Student: The target is phosphoribosylglycinamide formyltransferase from Chloroflexota: MAEQLRELARRIALALPETTESSDHNPAHSAFKVRDKTFCWFLNNHHGDGRIALVMKGMPGAQGVLVDADPARFFVPPYVGHKGWIGLRLDLPDVDWDQAEMLLTEAWRATAPKRVAALLEAAGPRP

The starting binder is a 112-residue nanobody: EVQLVESGGGLVQAGGSLRLSCVASGIDVDDYFFAWYRQPPGNERDWVATIRIFSTLYADSVKGRFTVSRDNAKNTLYLQMNSLEPEDTATYYCWDSYYQIWGQGTLVTVSS

Backbone model:
């Protein structure tokens, strides 16, 4: 279960230009980084919370909107929640992986240097 | 060695349909983002569509008319183009997000 969910998250994250993965001292977790800056964690039972989740850098205002709209699936993560990061539960039925991909990609875009972010713009809407 | 090879281009009348293929080798079409671009004669390359792991994005000019898909068994991407217009005339290229390799292109000519 948890490793299957981690693999789906890995497929999205590692498709993003210059993204790497590390365990950050916990082999059940992944930190996804662009140019050494973390934009997403995959967390399994982090601090005993009983959840499998993505914790992602959020665009301004997105945390409040998502948590208010679906508090069963979205949560304010500890430690980084005050910075607007977004927790998304993966251990519920019917996870919207299109939405997870969008959020993960936006977290990467918000973290990547402009020239790295531009690589994905060449694969998407281009001015 | 990574290669992307486009095919399926040709001459088609306005309102017609055409399916382009991009056969990949040395890279798995299931693992990364791939995109279709086109270069109209005398112009720069324009983005057409991107297929991601779970989602697909389209340029406004092709939304509702073009569809990108994968065939994992053939390691091939498709661009289904319907309701073609003369403005769709271009050389079409596929591209991958990981190696940033371009194919050689396939020419589509839409006659009025």
């Amino acid at each position: 279960m948890a490793e299957q969910l981690r693999e789906l998250a890995r497929r999205i994250a590692l498709a993003l230009p210059e993204t790497t993965e590390s365990s950050d001292h916990n082999p059940a977790h992944s930190a996804f980084k662009v140019r050494d800056k973390t934009f997403c964690w995959f967390l399994n039972n982090h601090h005993g919370d009983g959840r499998i989740a993505l914790v992602m850098k959020g665009m301004p205002g997105a945390q409040g909107v998502l948590v208010d709209a679906d508090p069963a699936r979205f949560f304010v993560p500890p430690y980084v929640g005050h910075k607007g990061w977004i927790g998304l539960r993966l251990d519920l039925p019917d996870v919207d992986w299109d939405q997870a991909e969008m959020l993960l990609t936006e977290a990467w875009r918000a973290t990547a240097p402009k020239r790295v972010a531009a690589l994905l713009e060449a694969a998407g809407p281009r001015p | 060695e990574v290669q992307l090879v486009e095919s399926g281009g040709g001459l088609v009348q306005a309102g017609g349909s055409l399916r382009l293929s991009c056969v990949a080798s040395g890279i798995d079409v299931d693992d990364y983002f791939f995109a279709w671009y086109r270069q109209p004669p005398g112009n720069e390359r324009d983005w057409v569509a991107t297929i991601r792991i779970f989602s697909t994005l389209y340029a406004d000019s092709v939304k509702g008319r073009f569809t990108v898909s994968r065939d994992n068994a053939k390691n091939t991407l498709y661009l289904q183009m319907n309701s073609l217009e003369p403005e769709d005339t271009a050389t079409y290229y596929c591209w991958d997000s990981y190696y940033q390799i371009w194919g050689q292109g396939t020419l589509v000519t839409v006659s009025s």

How does it sit?

Tutor: All structures and binding effects here are computed, not observed. Numbering is sequential along each chain. In the binder's CDR2, I53 and F54 cover a helical patch including target I12, while residues 53 to 55 hydrogen-bond to target E101. In CDR1, Y32 and F33 meet target A15. Framework Y37 and W47 rest on target A123, and CDR3's Q100 on target L119.

Student: Binder R52 lies against target E101, near the like-charged target R109. Does R52G compromise recognition?

Tutor: Yes, predicted recognition suffers, and no reliable pose emerges. Losing arginine's contact, or loosening the loop, may outweigh any relief from repulsion.

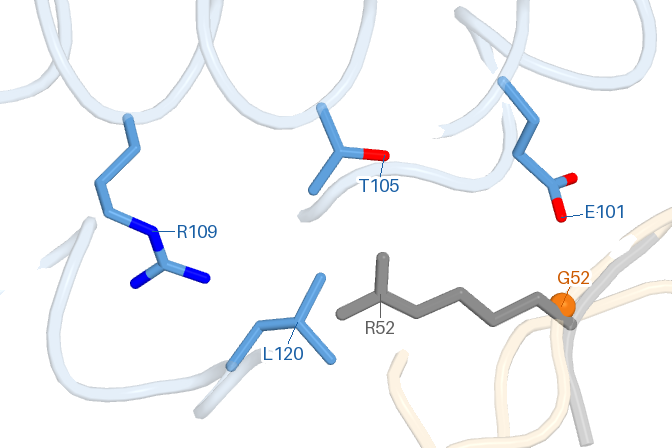
R52G beside target E101, T105, R109 and L120, with the old side chain gray, the new residue orange and the target blue. These views use one predicted model apiece and draw its polar contacts as dashes; the text counts only contacts that most of the models share.

Student: Binder F33 touches target A15, L16 and L120. Is F33W a gain or a loss for binding?

Tutor: A predicted gain, so this mutant becomes the parent, the design that further mutations build on. W33 contacts target L16, T105, L120 and A123, though binder F54 stops leaning on target E101. The larger ring probably bridges the helices more fully.

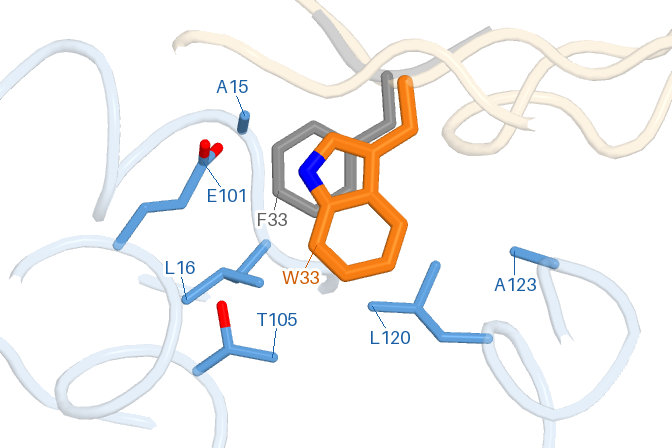
F33W among target A15, L16, T105, L120 and A123.

Student: Binder Y32 rests on target A15, and binder W95 on target A123. Do Y32D and W95M push affinity up or down?

Tutor: Far down in the prediction, with no dependable pose. Removing two aromatic rings may strip too much cover from these nonpolar spots.

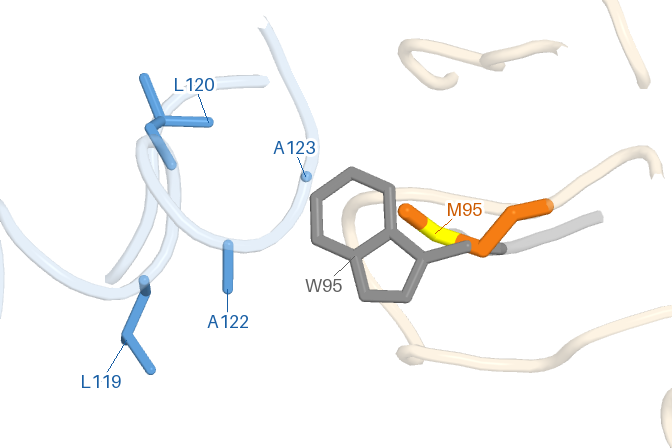
W95M beside target L119, L120, A122 and A123.

Student: Would W33L with R52N, replacing the bridging ring and the arginine against target E101, make binding worse or better?

Tutor: Much worse, as modelled. The binder finds no convincing placement, perhaps because both shorter side chains fall short of their partners.

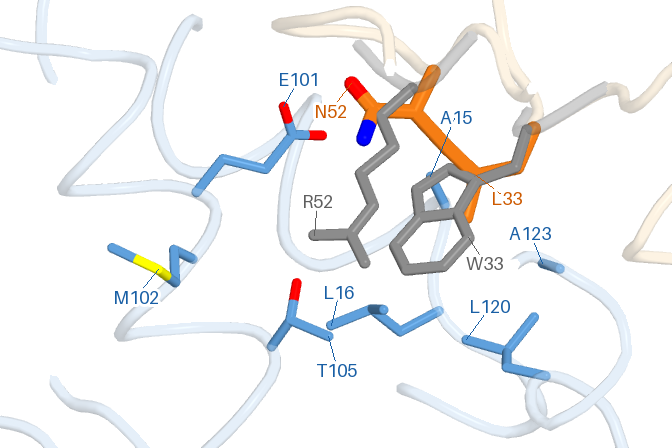
W33L and R52N laid onto the parent's pose, near target L16, E101, T105 and L120.

Student: Binder D31 grazes target A15, and binder W95 meets target A123. Would D31F with W95I be a gain or a loss?

Tutor: Neither is predicted, so the parent stays. F31 reaches target R11 and I95 target A122. Binder A35 and Y98 gain contacts while W47 and I53 lose some, so the changes may cancel.

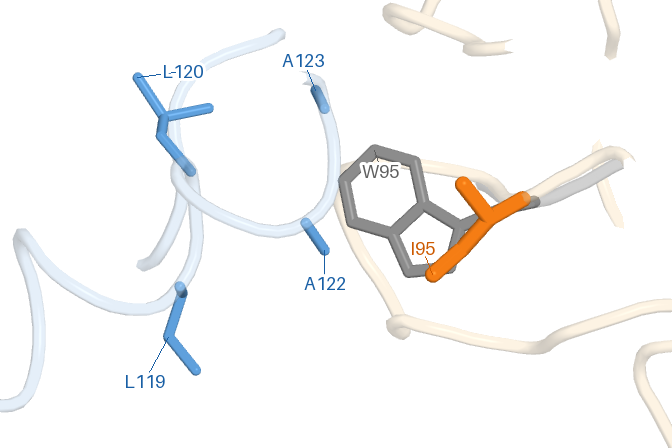
W95I near target L119, L120, A122 and A123.

Student: Binder T50 hydrogen-bonds to target A123's backbone, and binder S55 bonds to target E101 and touches D98. Are T50F and S55K likely to make it stickier?

Tutor: No, it is expected to be far less sticky, and its pose is unresolved. Phenylalanine lacks threonine's hydroxyl, and both replacements may crowd sites suited to small residues.

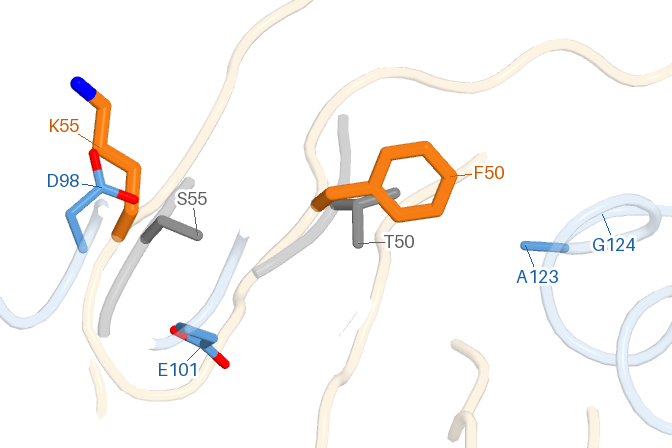
T50F and S55K with target D98, E101, A123 and G124.

Student: Binder D31 and Y32 both border target A15. Does D31F with Y32K compromise recognition?

Tutor: Yes, computed recognition declines. F31 meets target R11, and K32 still touches target A15. Since D31F appeared in a neutral mutant, I suspect lysine replaces the ring poorly, though neither mutation is isolated.

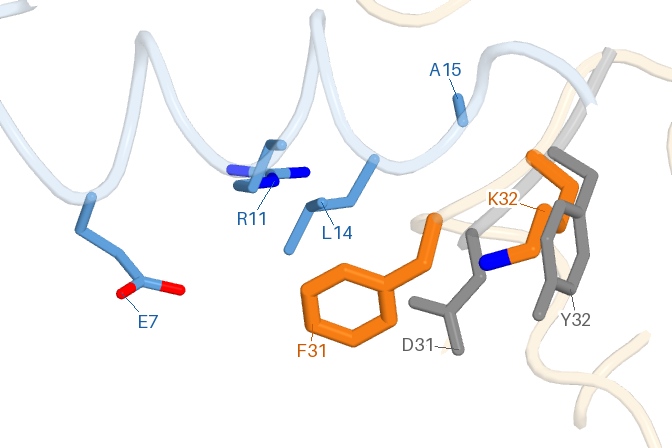
D31F and Y32K beside target E7, R11, L14 and A15.

Student: Binder W33 spans target L16 and L120, while binder F54 sits against target L8, I12 and W97. Is W33S with F54Y a gain or a loss?

Tutor: A large predicted loss, without a trustworthy pose. Serine probably leaves the tryptophan's space empty, but tyrosine's share can't be separated here.

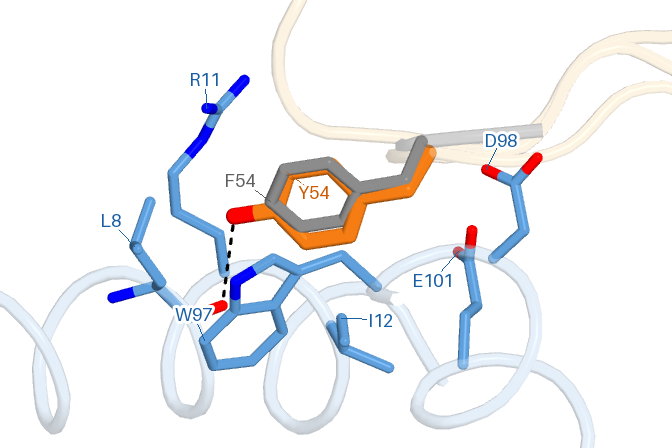
F54Y among target L8, I12, W97 and E101.

Student: Binder I53 touches target R11, I12 and A15, and binder Q100 bonds to target L119's backbone. Do I53Y and Q100M move affinity up or down?

Tutor: Sharply down, by prediction, with no settled placement. Tyrosine may be too bulky against the helix, and methionine lacks glutamine's hydrogen-bonding amide.

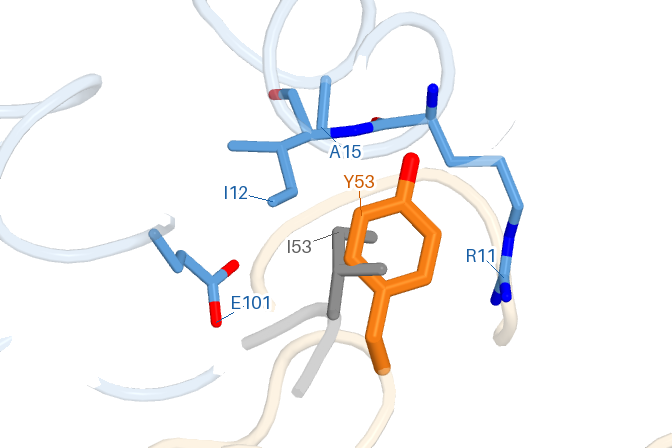
I53Y laid onto the parent's pose, beside target R11, I12, A15 and E101.

Student: Would F54N with W95L, changing the rings against target W97 and A123 respectively, make binding worse or better?

Tutor: Far worse, computationally, and the pose is uncertain. Polar asparagine plausibly suits the greasy patch badly, though leucine may contribute.

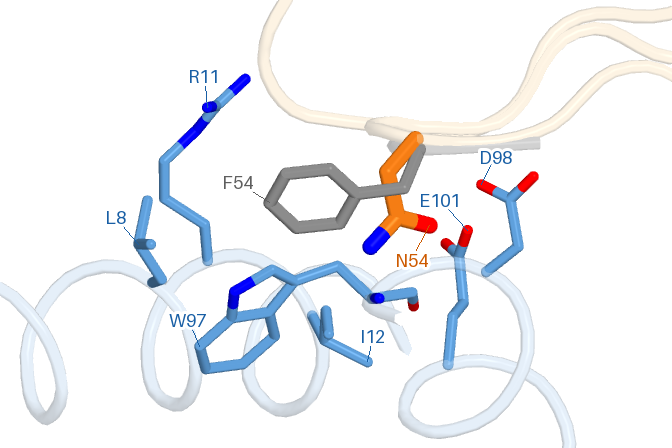
F54N laid onto the parent's pose, near target L8, I12 and W97.

Student: Binder D31 skims target A15, and binder R52 contacts target E101. Would D31E with R52G be a gain or a loss?

Tutor: A modelled loss. The binder sits differently, with E31 brushing target R109, K114 and A117, and G52 brushing target M59 and E106. R52G already hurt alone, so it may be responsible.

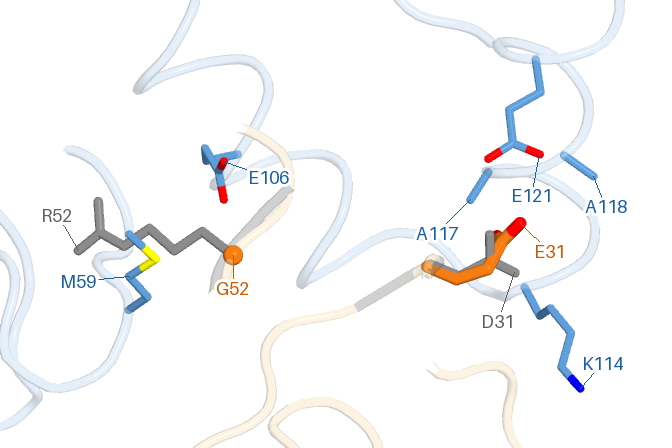
D31E and R52G, with the parent laid onto the new pose, near target M59, E106, K114 and A117.

Student: Binder D28 has no steady target contact, and D31 only that light touch on target A15. Are D28P and D31A likely to make it stickier?

Tutor: Yes, predicted stickier, and this becomes the parent. P28 still lacks a steady contact, and A31 just grazes target R11 and A15. Contacts don't explain the gain; proline might stiffen the loop.

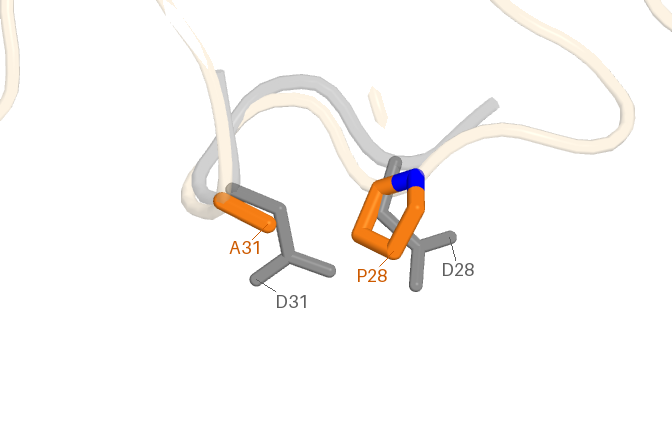
D28P and D31A, with no target residue close enough to draw.

Student: Binder I53 and F54 cover the patch around target I12. Does I53L with F54L compromise recognition?

Tutor: Yes, severely in the prediction. L54 keeps phenylalanine's partners, but L53 loses target R11 and I12 while retaining A15. Both backbone hydrogen bonds with target E101 survive, suggesting that side-chain shape matters beyond greasiness.

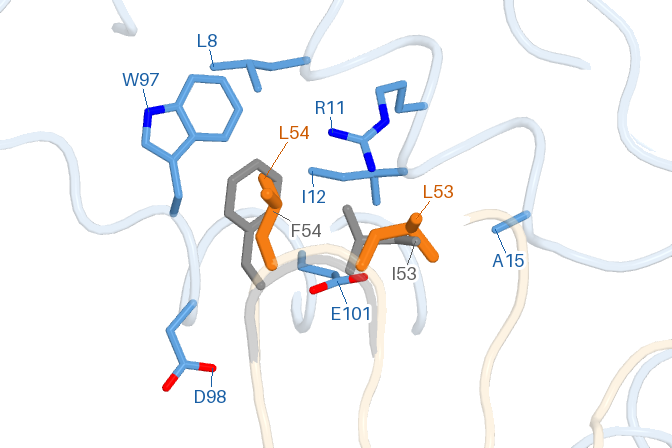
I53L and F54L against target L8, R11, I12, A15 and W97.

Student: Binder F54 occupies that patch, and S55 bonds to target E101. Is F54Y with S55T a gain or a loss?

Tutor: A computed wash, so the parent stays. Y54 keeps the ring contacts and adds a bond to target L8's backbone, T55 preserves serine's contacts, and binder I53 loses target I12. This tolerance points toward W33S as the earlier problem when paired with F54Y.

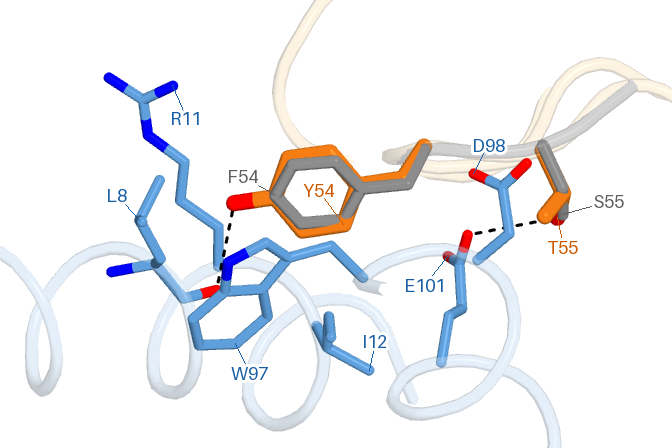
F54Y and S55T beside target L8, I12, W97, D98 and E101.

Student: Binder W33 touches target L16, T105, L120 and A123, and binder Q100 touches target L119. Do W33L and Q100V send affinity up or down?

Tutor: Steeply down, as modelled. V100 still meets target L119, but L33 reaches only target A15. The lost bridge probably matters most, despite a new bond from binder S97 to target A15's backbone.

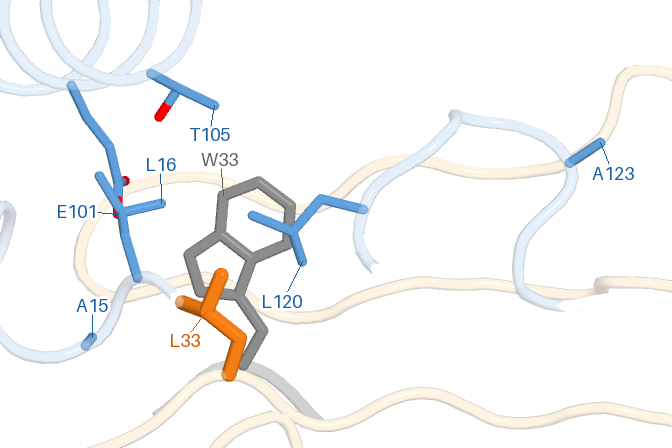
W33L among target A15, L16, T105, L120 and A123.

Student: Binder S55 contacts target D98 and E101, while binder Y99 has no steady partner. Would S55G with Y99K make binding worse or better?

Tutor: Better, by prediction, and both carry forward. G55 keeps only the backbone bond with target E101, and K99 has no steady partner either. Binder W33 gains a bond to target E101, and binder W95 adds target L120 and A122. The interface may settle differently, but neither mutation earns sole credit.

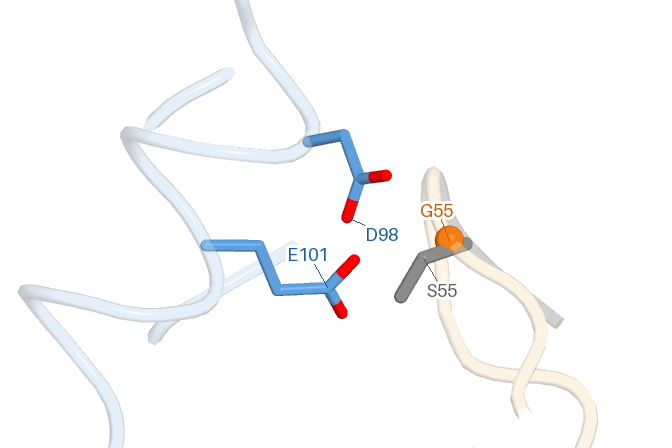
S55G beside target D98 and E101.

Student: Binder G55 holds that backbone bond, and L57 hardly reaches target A123. Would G55S with L57Y be a gain or a loss?

Tutor: A predicted gain, giving a new parent. S55 regains its side-chain bond to target E101, although binder W33 loses its own. Y57 bonds to target A123's backbone and lies against target P127. Tyrosine's reach and hydroxyl plausibly help, alongside the restored serine.

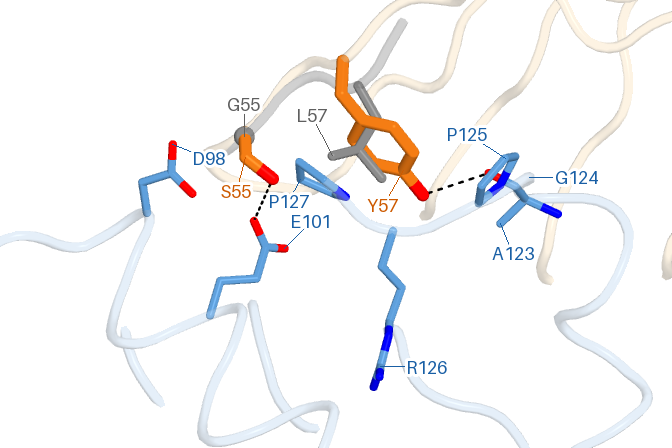
G55S and L57Y with target D98, E101, A123 and P127.

Student: Binder W33 still spans target L16 and L120, and binder S55 bonds to target E101. Are W33K and S55K likely to make it stickier?

Tutor: No, predicted binding is far weaker, with no credible pose. Despite the acidic target E101 nearby, flexible lysines probably replace neither a broad ring nor a compact hydroxyl.

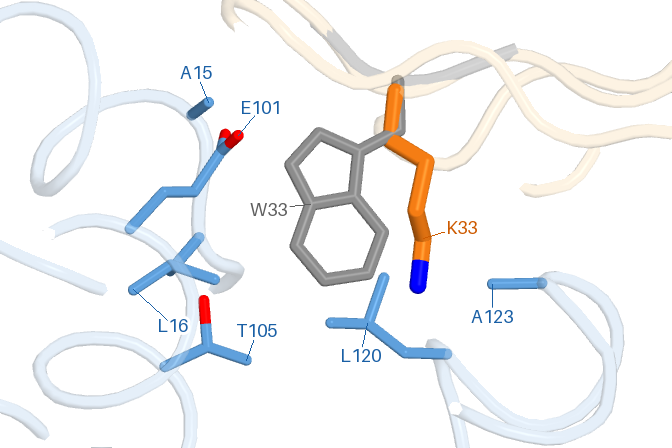
W33K laid onto the parent's pose, near target L16, E101, T105 and L120.

Student: Which design comes out best?

Tutor: The one carrying D28P, D31A, F33W, L57Y and Y99K: EVQLVESGGGLVQAGGSLRLSCVASGIPVDAYWFAWYRQPPGNERDWVATIRIFSTYYADSVKGRFTVSRDNAKNTLYLQMNSLEPEDTATYYCWDSYKQIWGQGTLVTVSS

It is predicted to bind far better than the start, with a confidently modelled interface.

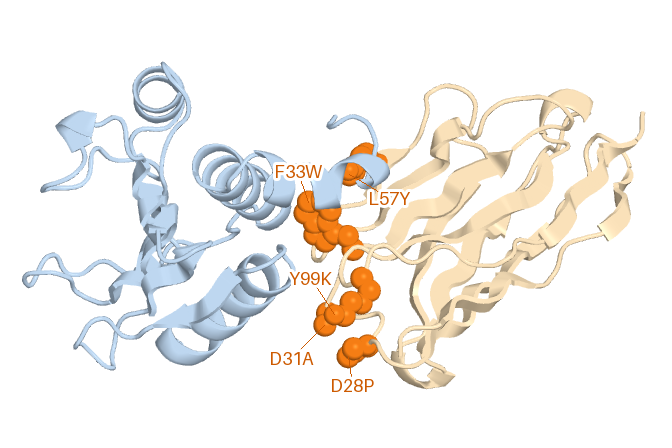
The final complex, with the target pale blue, the binder pale orange and side chains that differ from the start as orange spheres.

Student: What does this target want from a binder?

Tutor: The predictions favor tryptophan at binder position 33, bridging target L16, T105, L120 and A123. They favor isoleucine at 53 and an aromatic ring at 54 for the patch around target I12, with arginine at 52 and a small residue at 55 beside target E101. Binder T50 and Y57 offer hydroxyls to target A123's backbone, while binder Y32 and W95 cover nonpolar spots, though 95 can tolerate some change. Binder P28, A31 and K99 accompany gains without clear contact explanations.

The predictions disfavor glycine at 52 and, on the evidence of paired mutations, smaller or charged residues at 33, charge at 32, bulk at 50 or 55, reshaping 53, and losing the ring at 54.